User: How does a binder grip a helical surface where greasy side chains lie among lysines and an arginine that prefer water? My target is a bacterial four helix bundle protein.

Target: MQSLGNILKTKTVDKNKYIFREFQDYGVRLAEDLGDLAHKSLYIRLAKTVDRQILEQCKRFVIDSNANNKGALFMWKMKQLHQKVHNT

Starting nanobody: QVQLVETGGGLVQPGGSLRLSCTASGFSSIVLAMNWVRQAPGKGLEWLSSISAYDGSTLYADSVKGRFTISRDNAKNTLYLQMNSLQPDDTAVYFCAKEVFTDSLEWRRYWGQGTQVTVSS

Expert: It has to cover the hydrocarbon without burying unpaired charges. All structures and binding changes here are computed, with no measurement to confirm them. The starting nanobody, our first incumbent, has no reliably modelled binding position. Mutations are always in the binder, and numbering runs sequentially along each chain.

User: What about tyrosine 54 to valine, phenylalanine 101 to leucine and leucine 105 to glutamate?

Expert: This mutant is predicted to diminish binding. CDR2 and CDR3 each lose an aromatic ring, but neither design docks convincingly enough to show why it matters.

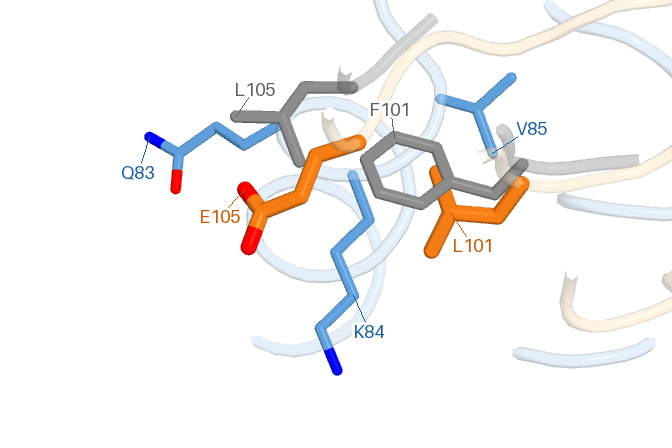
Leucine 105 to glutamate and phenylalanine 101 to leucine (old gray, new orange), with target Gln83, Lys84 and Val85 in blue. The close-ups each come from a single predicted structure, whose polar contacts are dashed; the description keeps to bonds found in a majority of the models.

User: Alanine 53 to asparagine, phenylalanine 101 to threonine and tryptophan 107 to glutamate?

Expert: Binding is expected to diminish. Both loops become more polar, and their placement stays uncertain.

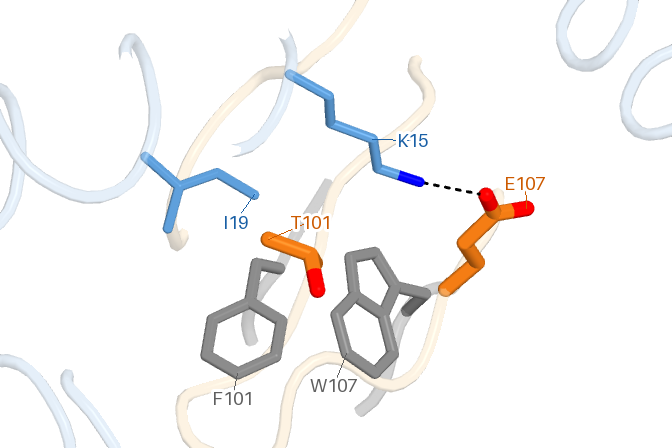
Tryptophan 107 to glutamate and phenylalanine 101 to threonine, with target Lys15 and Ile19.

User: Leucine 32 to phenylalanine, tyrosine 54 to isoleucine and tryptophan 107 to glutamate?

Expert: These also diminish predicted binding. All three CDRs change, with no dependable contacts to explain the result.

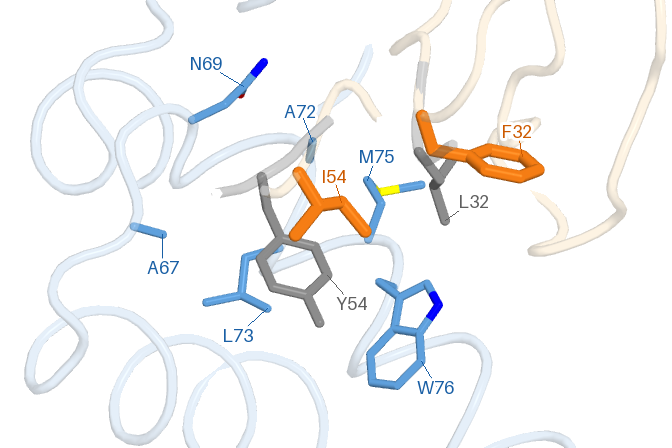
Tyrosine 54 to isoleucine and leucine 32 to phenylalanine, near target Leu73, Met75 and Trp76.

User: Phenylalanine 101 to tryptophan, leucine 105 to tryptophan and tryptophan 107 to arginine?

Expert: The prediction is diminished binding. Redistributing large rings along CDR3 while adding a positive charge yields no settled interface.

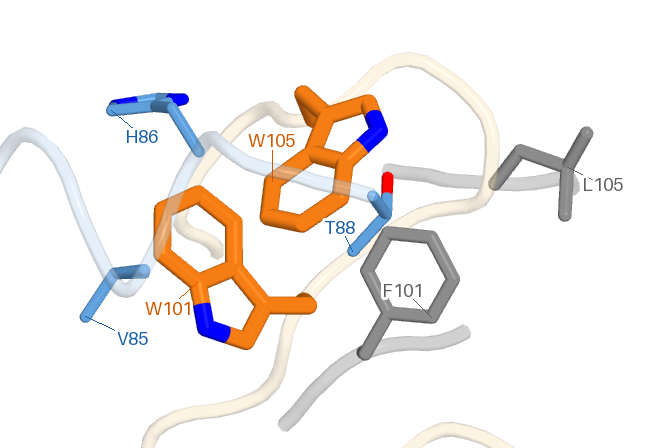
Leucine 105 to tryptophan and phenylalanine 101 to tryptophan, with target Val85, His86 and Thr88.

User: Serine 28 to arginine, tyrosine 54 to tryptophan and threonine 102 to tyrosine?

Expert: Modelled binding diminishes. Each side chain grows, yet the docking remains unresolved, and the starting design is still the incumbent.

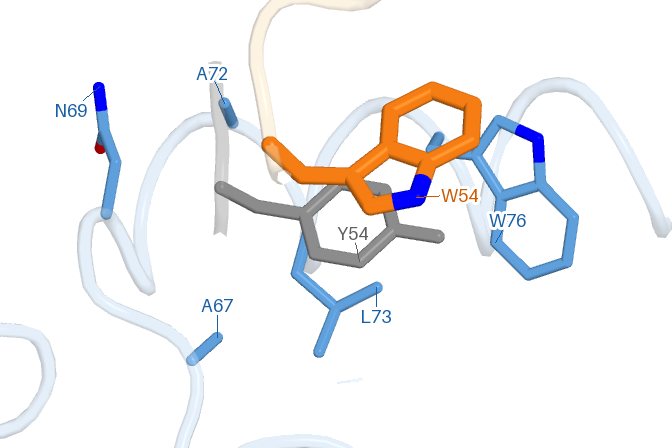
Tyrosine 54 to tryptophan, beside target Ala72, Leu73 and Trp76.

User: Serine 52 to glutamine, tyrosine 54 to phenylalanine and tryptophan 107 to phenylalanine?

Expert: This mutant is predicted to boost binding greatly and becomes the incumbent. A defined interface appears. In CDR2, Phe54 rests against target Ala72, Leu73 and Trp76, with a backbone hydrogen bond to target Asn68, while Gln52 only grazes that tryptophan. In CDR3, Phe107 lies against target Met75, Met78 and Lys79. Both new rings lack their predecessors' polar groups, which plausibly suits these greasy surfaces, though no mutation can be credited alone.

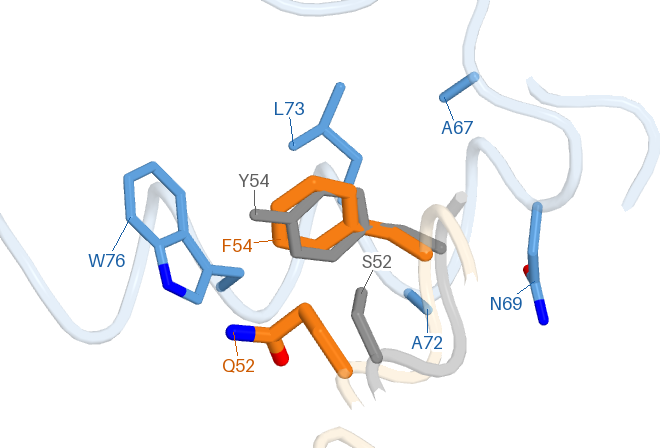
Tyrosine 54 to phenylalanine and serine 52 to glutamine, near target Ala72, Leu73 and Trp76.

User: Aspartate 103 to glutamate, leucine 105 to tyrosine and arginine 108 to asparagine?

Expert: Predicted binding diminishes sharply. In the incumbent's CDR3, Asp103 hydrogen-bonds through its backbone to target Arg45, Leu105 meets target Arg45, Leu46 and Thr49, and Arg108 touches target Thr88. The mutant has no clear placement, perhaps because tyrosine fits poorly into the leucine's space.

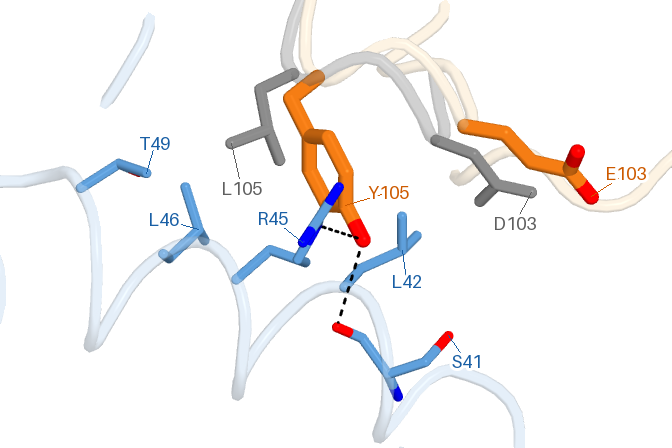
Leucine 105 to tyrosine and aspartate 103 to glutamate, near target Arg45, Leu46 and Thr49.

User: Glutamate 99 to tryptophan and phenylalanine 101 to tyrosine?

Expert: The pair is expected to diminish binding greatly. Binder Glu99 only brushes target Lys79, but Phe101 nestles among target Leu42, Leu46, Met75 and Met78. Burying a hydroxyl there, or adding a bulky indole nearby, could explain why the docking becomes unreliable.

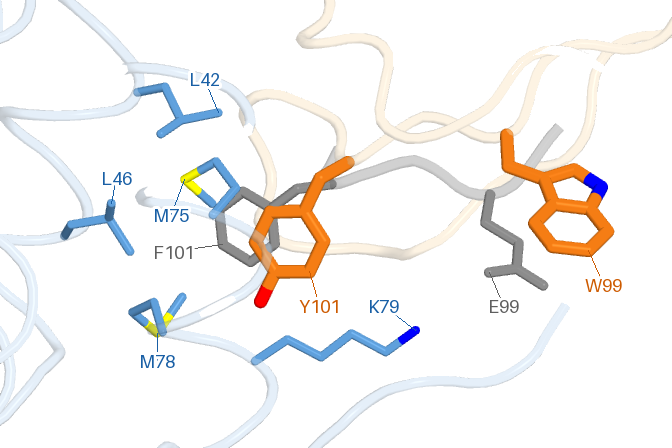
Phenylalanine 101 to tyrosine and glutamate 99 to tryptophan, with target Leu46, Met75 and Lys79.

User: Serine 29 to glutamine and arginine 108 to lysine?

Expert: Computed binding diminishes. Either residue at 29 just skims target His39, whereas Lys108 loses the arginine's contact with target Thr88. The charge is preserved, so arginine's reach or flat tip may matter.

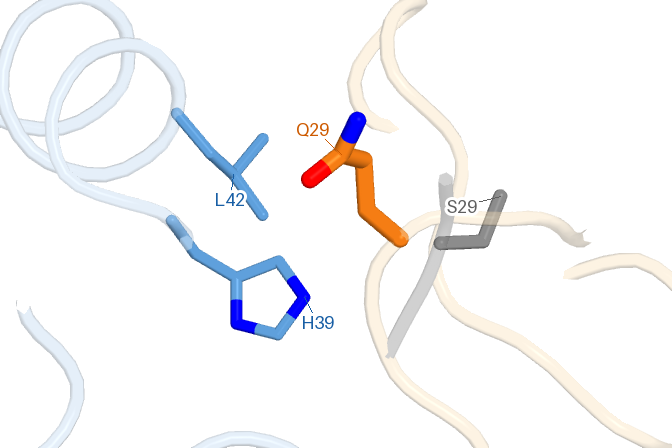
Serine 29 to glutamine, beside target His39 and Leu42.

User: Serine 28 to tyrosine and phenylalanine 54 to tryptophan?

Expert: Together they are predicted to boost binding, and both carry forward. Binder Trp54 keeps the contacts of phenylalanine and adds a backbone hydrogen bond to target Asn69. Tyr28 in CDR1, like the serine, hardly reaches target His39. The added bond or broader ring may help, but the two mutations aren't separated.

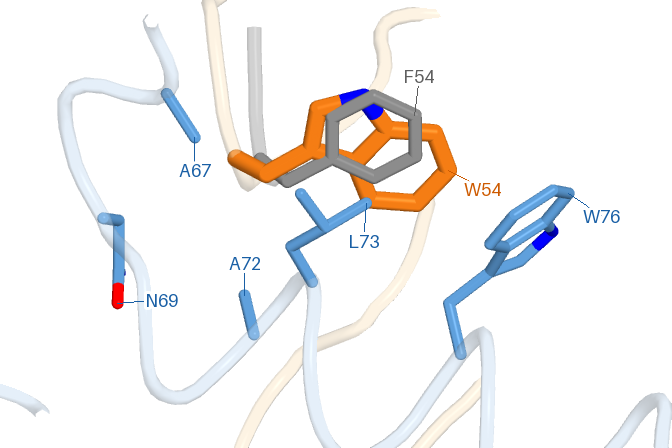
Phenylalanine 54 to tryptophan, with target Asn69, Leu73 and Trp76.

User: Tryptophan 54 to glycine and phenylalanine 107 to tryptophan?

Expert: Binding is predicted to diminish steeply. Binder Gly54 retains the backbone bonds but has no side chain to cover target Ala72, Leu73 and Trp76. Binder Trp107 trades target Met75 for His82. Backbone bonds apparently cannot make up for the lost hydrophobic packing.

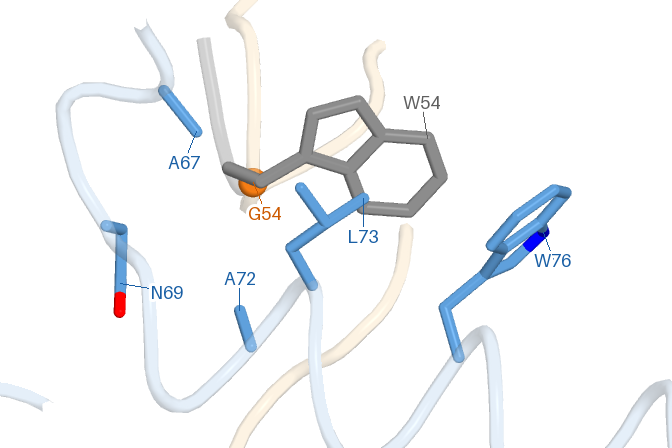
Tryptophan 54 to glycine, beside target Ala72, Leu73 and Trp76.

User: Serine 29 to methionine and isoleucine 30 to serine?

Expert: This greatly diminishes expected binding. Binder Ser29 is peripheral, but Ile30 tucks against target His39, Leu42, Ala72 and Met75. A small polar serine probably leaves that space unfilled, and the mutant finds no dependable position.

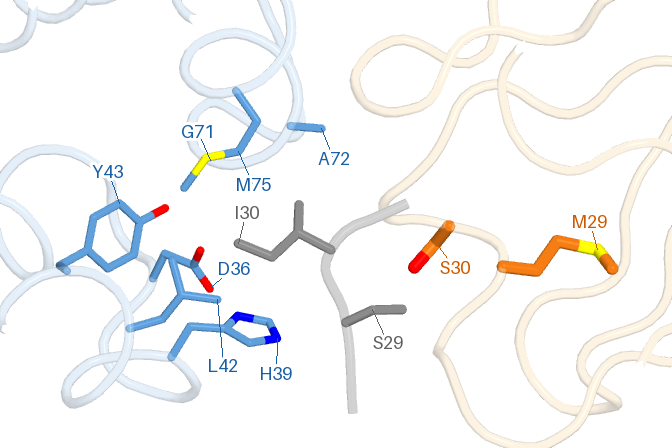
Isoleucine 30 to serine and serine 29 to methionine, with target His39, Leu42 and Met75.

User: Aspartate 55 to glutamine and leucine 105 to glutamate?

Expert: Modelled binding is much diminished, and the interface becomes uncertain. Binder Asp55 scarcely meets target Asn68, so the likelier cause is a carboxylate where leucine lies against target Leu42 and Leu46. The target's neighbouring Arg45 seems unable to compensate.

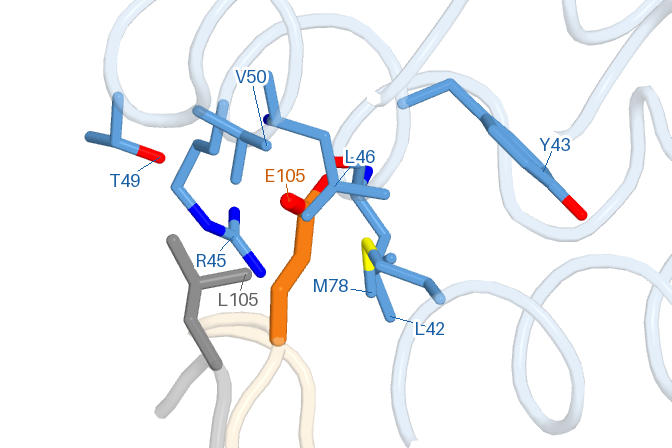
Leucine 105 to glutamate, among target Leu42, Arg45 and Leu46.

User: Tyrosine 28 to aspartate, serine 29 to phenylalanine and tryptophan 54 to phenylalanine?

Expert: These are predicted to diminish binding severely. No trustworthy contacts remain to explain it. Phe54 fits an earlier incumbent, so suspicion falls on the new charge and bulk in CDR1, near target His39.

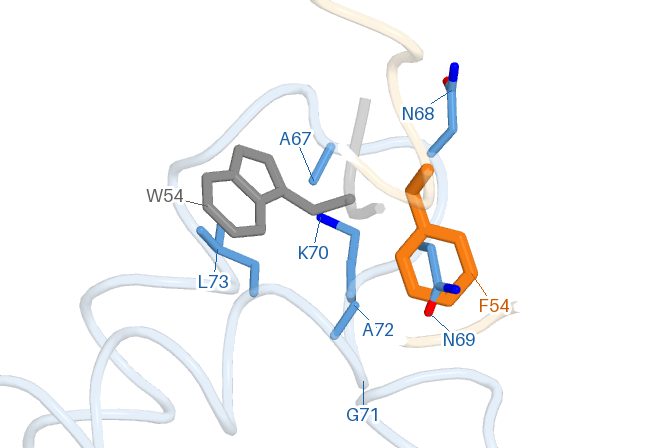
Tryptophan 54 to phenylalanine, with target Asn68, Asn69 and Leu73.

User: Tyrosine 28 to phenylalanine, isoleucine 30 to leucine and phenylalanine 101 to histidine?

Expert: Computed binding diminishes greatly, leaving the placement unclear. Binder Ile30 and Phe101 both contact target Leu42 and Met75, so altered branching and a more polar ring may disturb the same hydrophobic cluster.

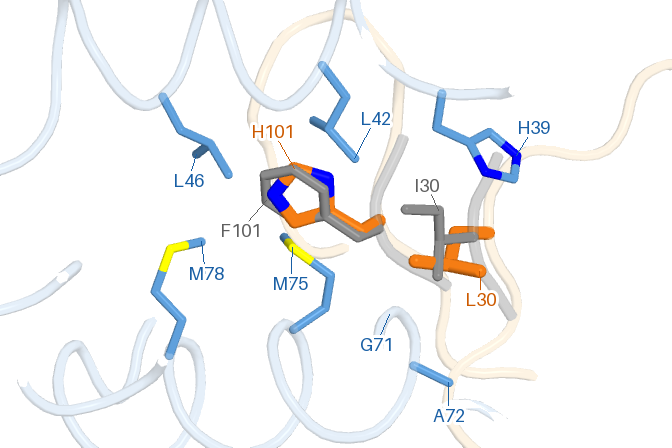
Isoleucine 30 to leucine and phenylalanine 101 to histidine, near target Leu42, Leu46 and Met75.

User: Tryptophan 54 to phenylalanine, threonine 102 to aspartate and serine 104 to alanine?

Expert: The combination is predicted to boost binding, making it the incumbent. Binder Phe54 keeps the packing and both backbone bonds, so neither requires tryptophan. In CDR3, Asp102 grazes target Leu42 as threonine does, and Ala104 newly brushes target Arg45.

The larger changes lie elsewhere. Binder Tyr28 gains a hydrogen bond to target Ser41 and packing against Leu42, and the backbone of binder Ser29 bonds to target His39. Meanwhile binder Ile30, Phe101 and Leu105 lose target Ala72, Leu42 and Leu46, respectively. The loops may be settling differently, for reasons no single mutation explains.

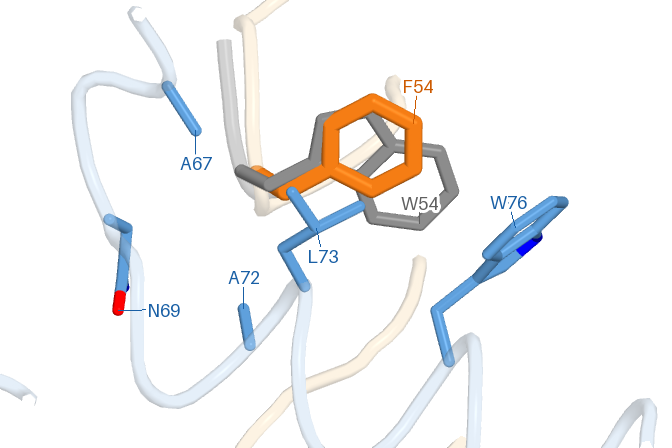
Tryptophan 54 to phenylalanine, beside target Ala72, Leu73 and Trp76.

User: Tyrosine 28 to threonine, methionine 34 to glutamate and glutamine 52 to threonine?

Expert: Expected binding diminishes sharply. Binder Thr28 merely skims target His39, losing tyrosine's packing and its hydrogen bonds to target Ser41 and the Ala38 backbone. Binder Thr52 loses a faint touch on target Trp76, although Leu105 gains target Thr49. Position 34 makes no lasting contact either way, but usually faces a nanobody's core, where a charge could be disruptive.

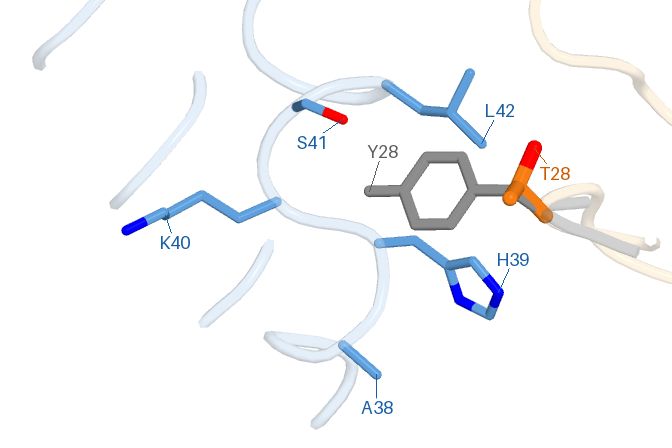
Tyrosine 28 to threonine, near target Ala38, His39 and Ser41.

User: Which design is best overall?

Expert: The incumbent carrying Tyr28, Gln52, Phe54, Asp102, Ala104 and Phe107. Together these are predicted to boost binding greatly over the start, with a confidently modelled interface.

Final nanobody: QVQLVETGGGLVQPGGSLRLSCTASGFYSIVLAMNWVRQAPGKGLEWLSSIQAFDGSTLYADSVKGRFTISRDNAKNTLYLQMNSLQPDDTAVYFCAKEVFDDALEFRRYWGQGTQVTVSS

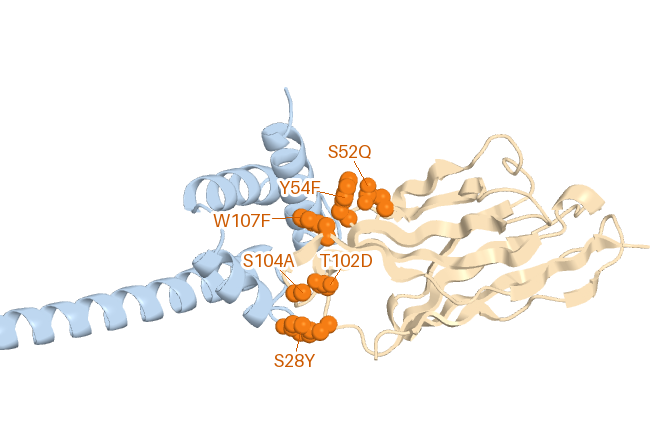
The final complex, with the target pale blue, the binder pale orange and side chains that differ from the start as orange spheres.

User: What does this target want from a binder?

Expert: The predictions favor hydrophobic cover around target Met75, supplied by aliphatic Ile30 and Leu32 in CDR1 and aromatic Phe101 and Phe107 in CDR3. At binder position 54, they favor phenylalanine or tryptophan over target Ala72, Leu73 and Trp76, with backbone bonds to the target's Asn68 and Asn69.

Polar contacts secure the edges in the model: binder Tyr28 reaches target Ala38 and Ser41, while the backbones of binder Ser29 and Asp103 bond to target His39 and Arg45. Binder Leu105 lies along that arginine.

The predictions argue against polar replacements at 30 or 101, charge or large rings at 105, removing the ring at 54, and shrinking Tyr28 once it is engaged. Each preference is an inference from mutations made in combination.